Client: The target is an SMI1/KNR4 family protein from Pirellulaceae.

Target sequence: MTLRDDEILEVFRELPGHRGSSAAELDATEKLLGIKFPVQYREFMELDSNRLCIAEIAAPLSHLAKLHVCATELLERDGFEFRLQADDVVFAWDEIYAFLFFKADGSNDPATWMFNYNDSESDGKPVVISESLTGYFTDRLRQYLNLSWH

Starting binder: MRQTLREFKADMIDLALEAAGSDDPDAKLEEWEERVREYLAELIADGEIPPELADYRLDVMMLRLDDIIRR

Modelled complex:
């Protein structure tokens, strides 16, 4: 059975045992990073950041600053021309070869970007993998829910 | 050749599913944490992941195993 995007969000919202980030944790992270999170990022993380982290859809808030540093150093060390800006939020790291980011530019629901640093896959540029954070979260949650977890 | 990260994660998840409902989940989690740390150290030594990602990878894996074993 394949659920539509709006059905996926409804299923996710109705799951029991949500353990989300508090507004205070999100506010503190914004201050640490010097940015304002998009409304949609805050809403998903407040609803159930624990499950999103377990599913590897989003990194824990406590790691965001380090992920930005790690991605920045990787880009420089490996000689890529692309550079992260201070308003880029590296919010997930796909297995071994890619980090994911969005720009905290005042949009409520910005595009999601991927930078693949595997030489055979990369032309040295990030690519849009979703036109919105909501689309990204929905696509990844669909995969998580359809696999029945195990 | 060493297990891939994906294969290692699958094996650890299977162990947690088998142990679900354990009388002593903290003891299991401590044992598994040591195994995850050892595996990540091998990936770092082989240059597969940056050392800076080790804590991130460990925390995420342990969150998942904790969630499974306490069901």
């Amino acid at each position: 059975m394949t659920l539509r995007d709006d059905e996926i969000l409804e299923v996710f919202r109705e799951l029991p045992g949500h353990r989300g980030s508090s507004a205070a944790e999100l506010d503190a992270t914004e201050k640490l990073l010097g940015i304002k999170f998009p409304v949609q990022y805050r809403e998903f993380m407040e609803l159930d950041s624990n499950r999103l982290c377990i599913a590897e859809i989003a990194a824990p808030l406590s790691h965001l600053a380090k992920l930005h540093v790690c991605a920045t150093e990787l880009l420089e060390r490996d000689g890529f021309e692309f550079r992260l800006q201070a308003d880029d939020v590296v919010f997930a790291w796909d297995e071994i070869y890619a980090f994911l980011f969005f720009k905290a530019d005042g949009s409520n629901d910005p595009a999601t970007w991927m930078f693949n640093y595997n030489d055979s896959e990369s032309d040295g540029k990030p690519v849009v993998i979703s036109e919105s954070l909501t689309g990204y979260f929905t696509d990844r949650l669909r995969q998580y829910l359809n696999l029945s977890w195990h | 050749m060493r297990q891939t990260l994906r294969e290692f994660k699958a094996d650890m998840i299977d162990l947690a599913l088998e142990a679900a409902g354990s009388d002593d989940p903290d003891a299991k989690l401590e044992e598994w944490e040591e195994r995850v740390r050892e595996y990540l150290a091998e990936l770092i030594a082989d240059g597969e992941i940056p050392p800076e990602l080790a804590d991130y990878r460990l925390d995420v894996m342990m969150l998942r195993l904790d969630d499974i074993i306490r069901r």

Consultant: Every structure and binding outcome here comes from computational prediction, and none has been measured.

Client: What happens with Glu52Tyr and Arg57Lys in the binder's third helix?

Consultant: Predicted affinity is about unchanged. Tyr52 trades the target's Cys70 and a nearby like charge, Glu73, for His63, Lys66 and Leu67. Lys57 gains a salt bridge to target Glu56 and hydrogen bonds to the Trp93 and Glu95 backbone. These contacts bring no net benefit, so the starting binder remains the template, the design that substitutions build on.

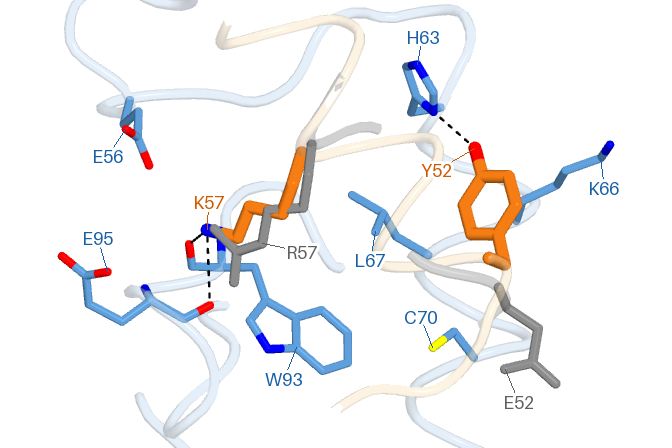
Glu52Tyr and Arg57Lys near target Glu56, His63 and Glu95, with old side chains gray, new ones orange and target residues blue. The close-ups each come from a single predicted structure, whose polar contacts are dashed; a bond that most other predictions lack is treated as absent in the text.

Client: And Tyr56Ile, in the same helix?

Consultant: This mutant is predicted to bind more weakly. Tyrosine lies against the target's Ala59, Pro60, His63, Leu67 and Trp93. Isoleucine keeps His63 and Leu67 and adds Lys66, but apparently cannot span the surface the ring covers.

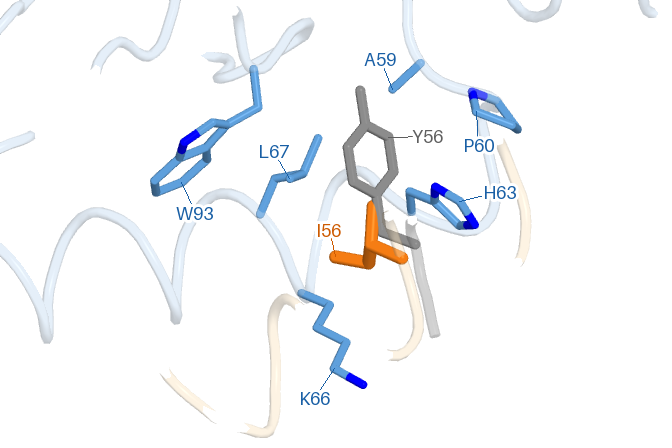
Tyr56Ile with target Ala59, Pro60, His63 and Leu67.

Client: What about Arg57Tyr?

Consultant: Predicted affinity rises, and Tyr57 joins the template. Arginine only grazes the target around Glu95, whereas tyrosine hydrogen-bonds to that residue's backbone. Its stiffer side chain may hold a donor more steadily against this loop.

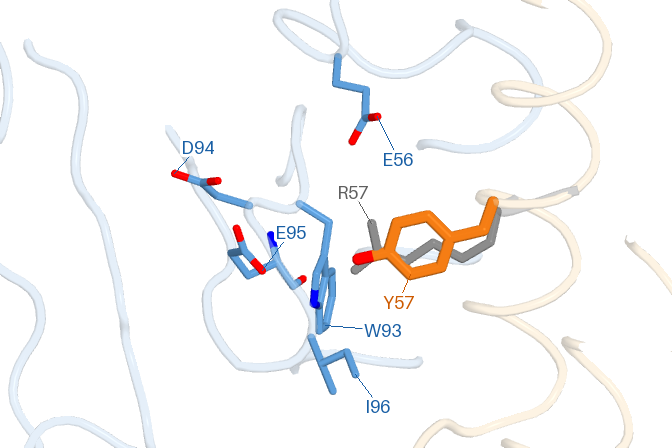
Arg57Tyr beside target Trp93, Asp94 and Glu95.

Client: How does Glu48Tyr fare, in the loop before that helix?

Consultant: The modelled interface is no better or worse, so the template stays. Either side chain merely brushes target Ile96, leaving the ring little to do.

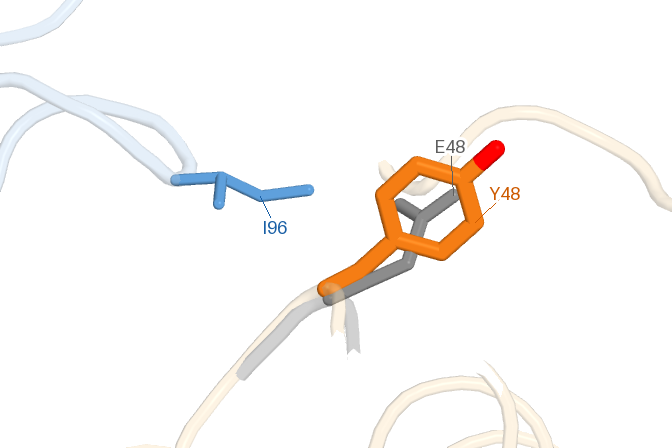
Glu48Tyr near target Ile96.

Client: What does Tyr56Ala do?

Consultant: Predicted affinity falls sharply. Alanine still touches the target's His63 but gives up Ala59, Pro60 and Leu67, probably leaving that nonpolar patch poorly covered.

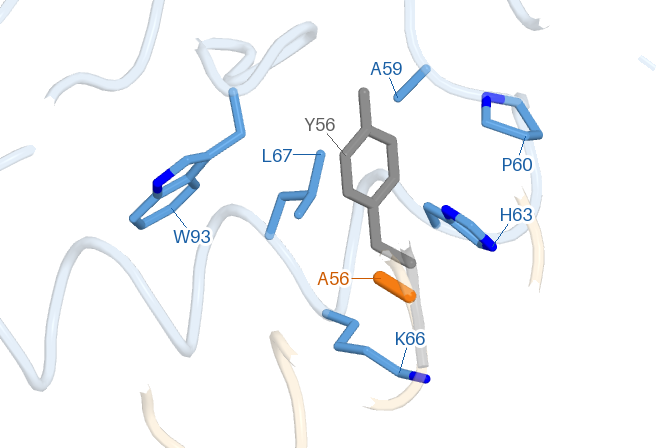
Tyr56Ala facing target Ala59, Pro60, His63 and Leu67.

Client: And Leu53Lys, one helical turn earlier?

Consultant: The mutant is predicted to bind far more weakly. Leucine rests on target Trp93, while with lysine the binder cannot be placed reliably. A likely cause is the cost of burying a charge in hydrophobic surroundings.

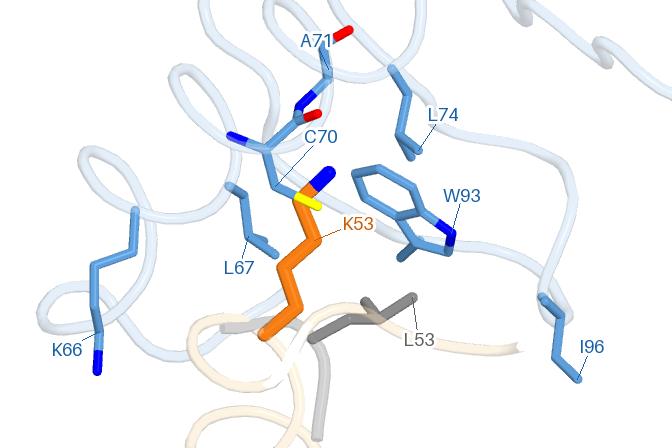
Leu53Lys overlaid on the template's pose, near target Leu67, Leu74, Trp93 and Ile96.

Client: Suppose Arg6Gln, in the first helix, comes with Arg64Glu, in the third?

Consultant: The modelled interface deteriorates. Gln6 loses the salt bridge to target Glu95. Glu64 still contacts target Ile54 but brings negative charge near Glu56. Either substitution could be responsible, since both remove a positive charge facing an acidic surface.

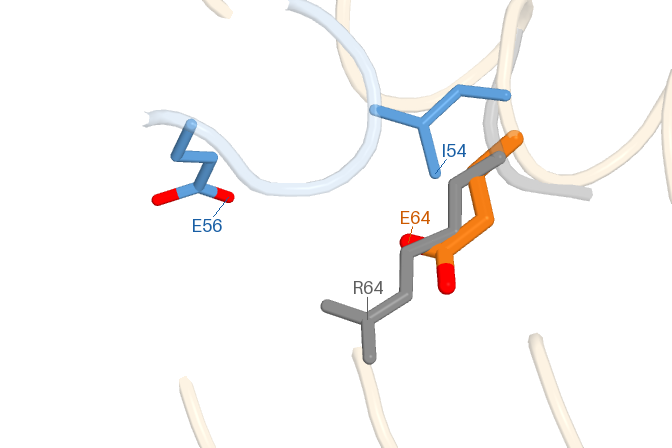
Arg64Glu with target Ile54 and Glu56.

Client: What about Leu5Asn with Tyr57Asp?

Consultant: There is a large fall in predicted affinity. Asp57 loses the hydrogen bond to the target's Glu95 backbone and finds no lasting partner, perhaps repelled by that acidic region. Binder position 5 only skims the target before and after, which points toward Asp57 without isolating it.

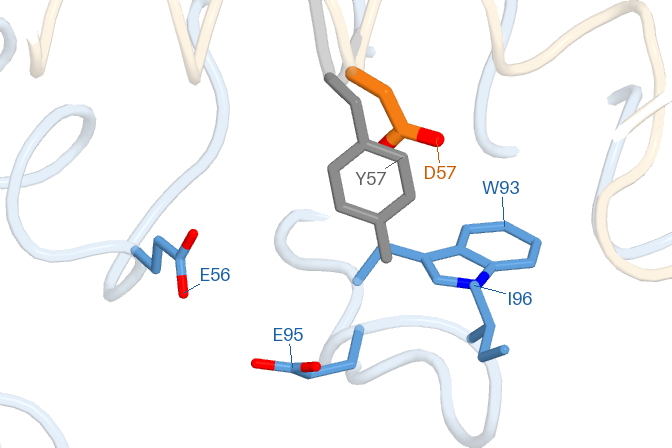
Tyr57Asp near target Glu56, Trp93, Glu95 and Ile96.

Client: And Asp55Asn with Leu63Asp, both in the third helix?

Consultant: The modelled interface deteriorates badly. Neutral Asn55 forfeits the salt bridge to target Lys66, and Asp63 puts a charge beside target Ile54, which leucine only lightly touches. Both could contribute.

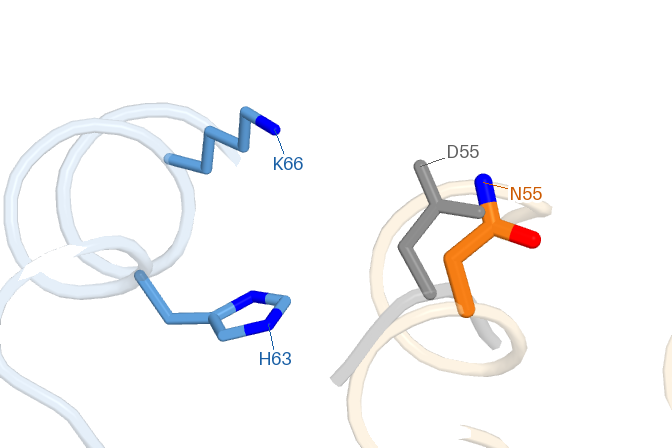
Asp55Asn beside target His63 and Lys66.

Client: How does Tyr56Gly fare?

Consultant: Predicted affinity drops steeply, and no dependable binding arrangement emerges. Glycine removes the ring that covers target Ala59, Pro60, His63 and Leu67, and its flexibility may also destabilize the helix.

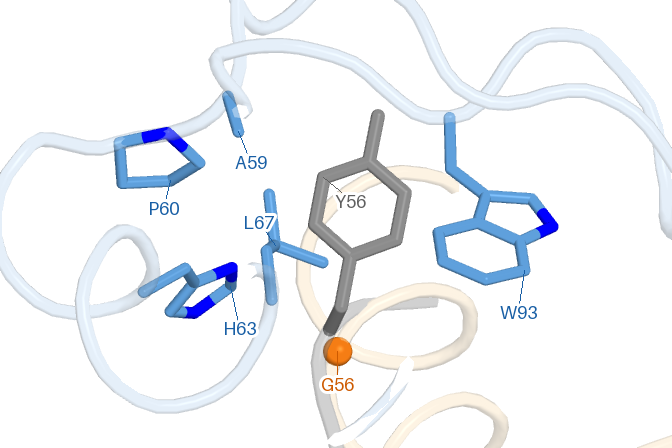
Tyr56Gly with target Ala59, Pro60, His63 and Leu67.

Client: What follows from Asp59Gln in the third helix?

Consultant: Binding is predicted to be weaker. Glutamine keeps the hydrogen bond to target His63 but no longer nestles against it, and binder Val60 leaves target Pro60. The shorter, charged aspartate seems to fit better.

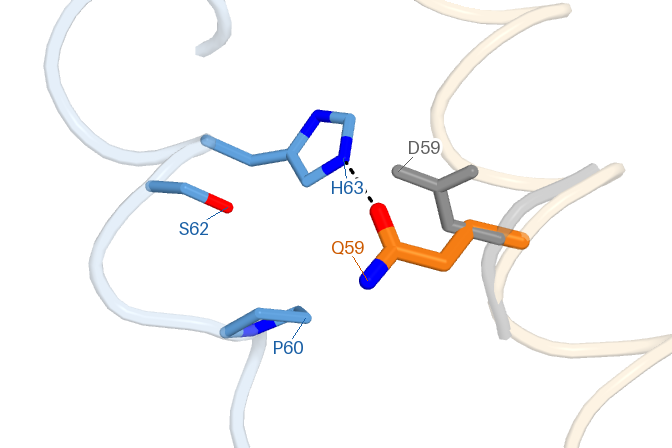
Asp59Gln near target Pro60, Ser62 and His63.

Client: And Tyr56Thr?

Consultant: This mutant is predicted to bind much more weakly. Threonine gains a hydrogen bond to target His63 but loses Ala59, Pro60 and Leu67. That polar link apparently cannot replace broad packing.

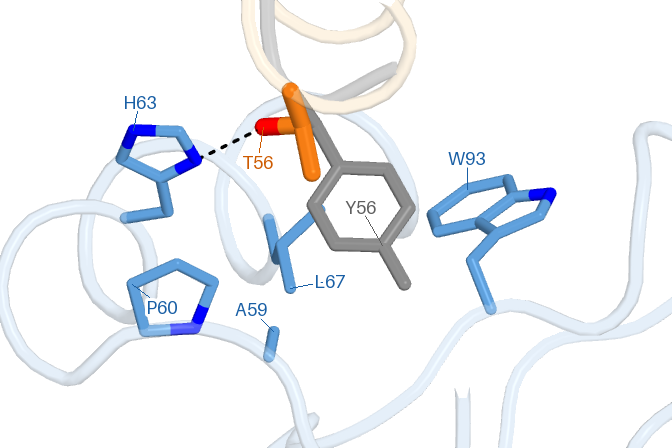
Tyr56Thr facing target Ala59, Pro60, His63 and Leu67.

Client: What about Glu52Leu together with Arg64Lys?

Consultant: The modelled interface improves, and both enter the template. Leu52 removes a negative charge near target Glu73 and settles against Lys66 and Val69. Lys64 keeps the contact with target Ile54, adding a hydrogen bond to its backbone and a salt bridge to Glu56. Both plausibly suit an acidic target, but their shares cannot be separated.

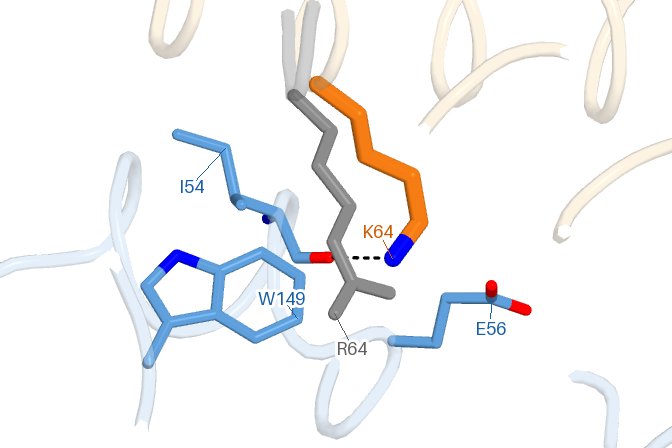
Arg64Lys with target Ile54, Glu56 and Trp149.

Client: What does Asp67Phe do, near the end of that helix?

Consultant: The mutant is predicted to bind more tightly and becomes the template. Aspartate contacts target Ile54, while phenylalanine also reaches Trp149 and His150. The binder's Ile13, Lys64 and Ile68 now meet Trp149 too. This suggests a hydrophobic cluster that outweighs the loss of Lys64's hydrogen bond to the target backbone.

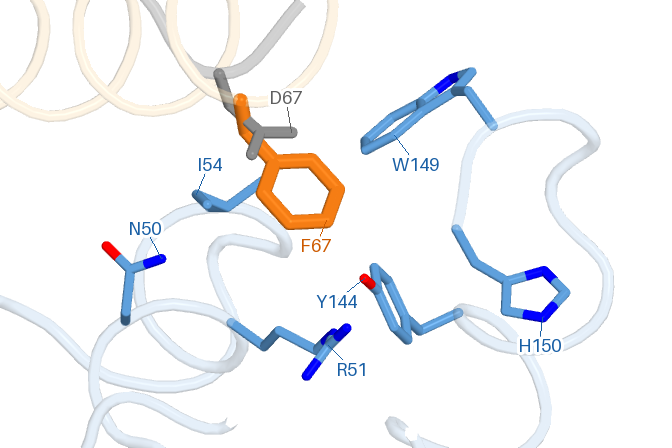
Asp67Phe beside target Ile54, Trp149 and His150.

Client: And Leu52Met with Ile68Ser?

Consultant: Predicted affinity falls. Met52 preserves leucine's contacts and adds target Cys70, but Ser68 lets go of target Trp149, as do the binder's Ile13, Leu17 and Lys64. The disrupted cluster is the likelier cause, though methionine may share the blame.

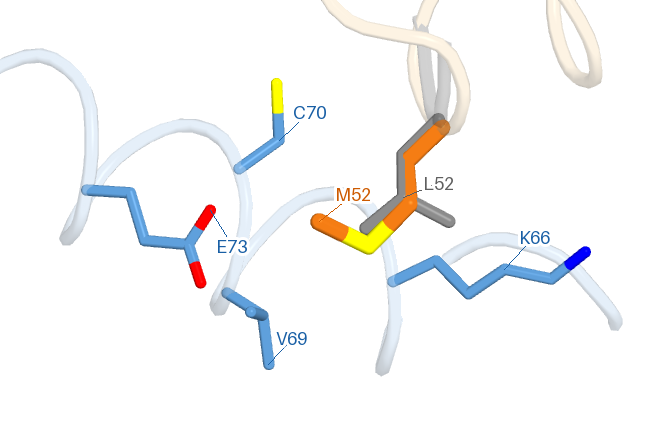
Leu52Met near target Lys66, Val69, Cys70 and Glu73.

Client: How about Tyr56Phe with Ile68Tyr?

Consultant: The modelled interface deteriorates. Phe56 retains tyrosine's contacts and adds target Trp93. Tyr68 finds no stable contact, and binder Ile13, Leu17 and Lys64 again lose target Trp149. Position 68 may need isoleucine's shape, although a cost from removing Tyr56's hydroxyl cannot be excluded.

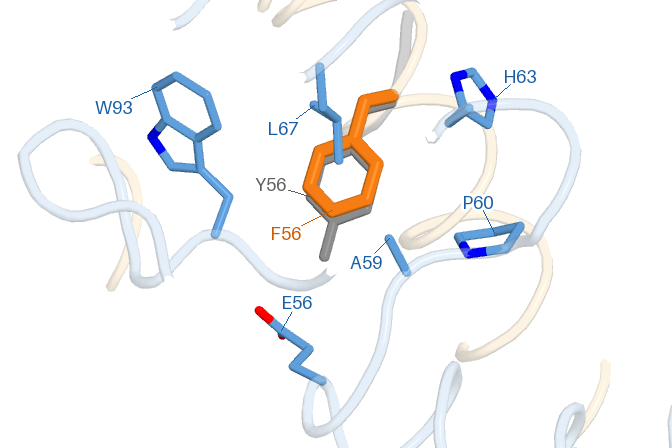
Tyr56Phe with target Ala59, Pro60, His63, Leu67 and Trp93.

Client: What happens with Tyr57Met and Lys64Arg?

Consultant: Weaker binding is predicted. Met57 touches target Ile96 but cannot supply the hydrogen bond to Glu95's backbone. Arg64 loses the salt bridge to target Glu56 despite keeping its charge, and packing around target Trp149 thins. Any of these losses may matter.

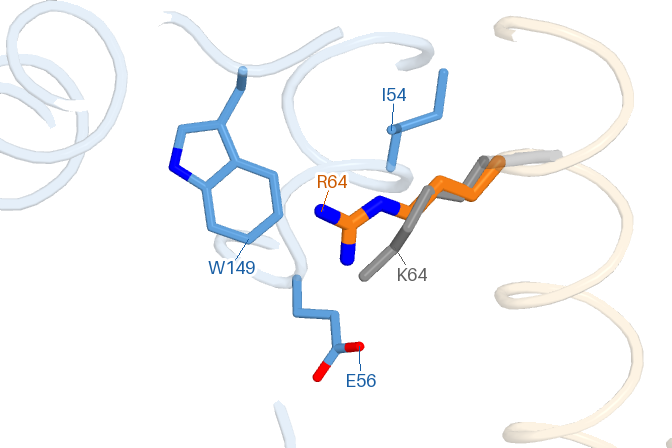
Lys64Arg near target Ile54, Glu56 and Trp149.

Client: And Tyr56His?

Consultant: Predicted affinity holds about level, so the template keeps tyrosine. Histidine loses target Pro60 but still lies against Ala59 and Leu67, and it hydrogen-bonds to His63. A smaller ring with a polar link seems to be enough.

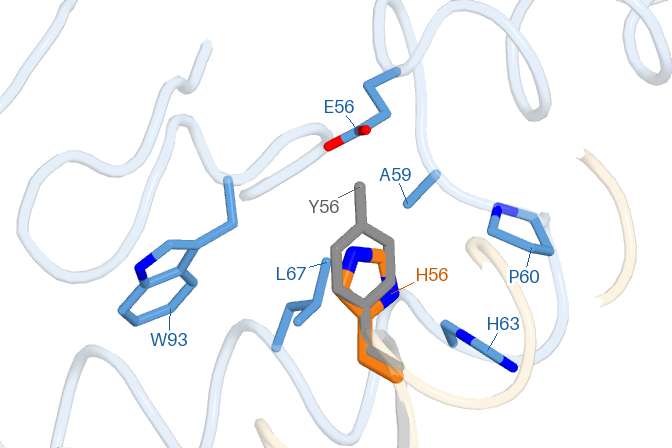
Tyr56His facing target Ala59, Pro60, His63 and Leu67.

Client: What about Ile13Val, in the first helix, with Phe67His?

Consultant: This mutant is predicted to bind more weakly. The shorter Val13 no longer reaches target Trp149, and the more polar His67 keeps only target Ile54. Binder Leu17, Lys64 and Ile68 also lose Trp149, so one or both substitutions probably undo the cluster.

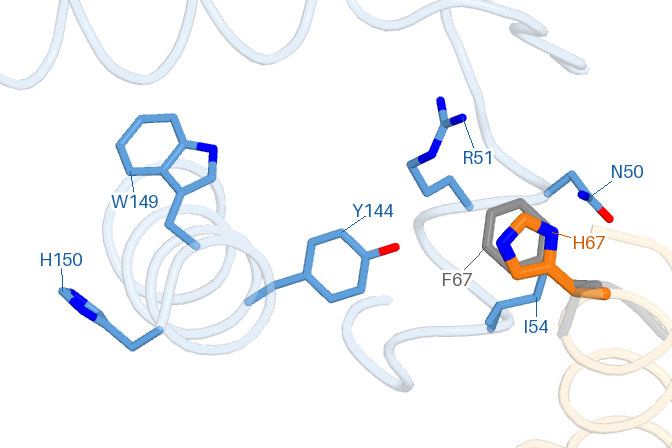
Phe67His beside target Ile54, Trp149 and His150.

Client: Which design comes out best overall?

Consultant: The template carrying Glu52Leu, Arg57Tyr, Arg64Lys and Asp67Phe. It is predicted to bind far more tightly than the starting binder, with a confidently modelled interface.

Final sequence: MRQTLREFKADMIDLALEAAGSDDPDAKLEEWEERVREYLAELIADGEIPPLLADYYLDVMMLKLDFIIRR

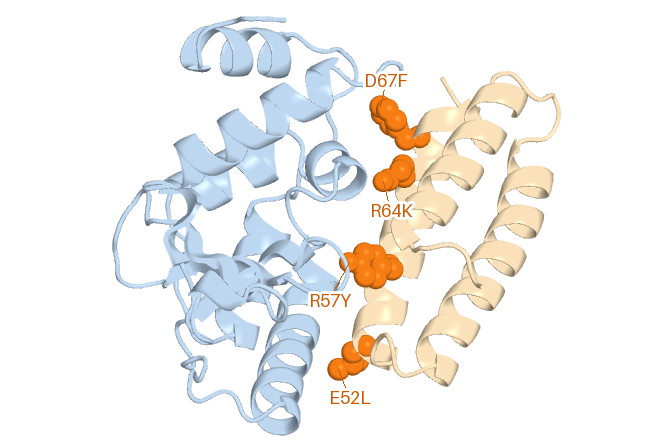
The whole final complex, with the target pale blue, the binder pale orange and side chains that differ from the start as orange spheres.

Client: So what does this target want from a binder?

Consultant: The predictions favor an interface carried by the binder's third helix. Position 56 needs a ring, tyrosine or histidine, over the target's Ala59, His63 and Leu67. Beside it, Leu53 covers target Trp93 and Tyr57 hydrogen-bonds to the target's Glu95 backbone. Farther along, the hydrophobic Phe67 and Ile68 join Ile13 and Leu17 of the first helix around target Trp149.

They also favor Asp59 against target His63. On evidence from paired substitutions only, they prefer Leu52 against target Val69, Asp55 opposite target Lys66 and Lys64 opposite target Glu56. They argue against small or branched side chains at binder position 56, lysine at 53, and probably acidic residues at 57, 63 or 64 or substitutions that loosen the cluster around the target's Trp149.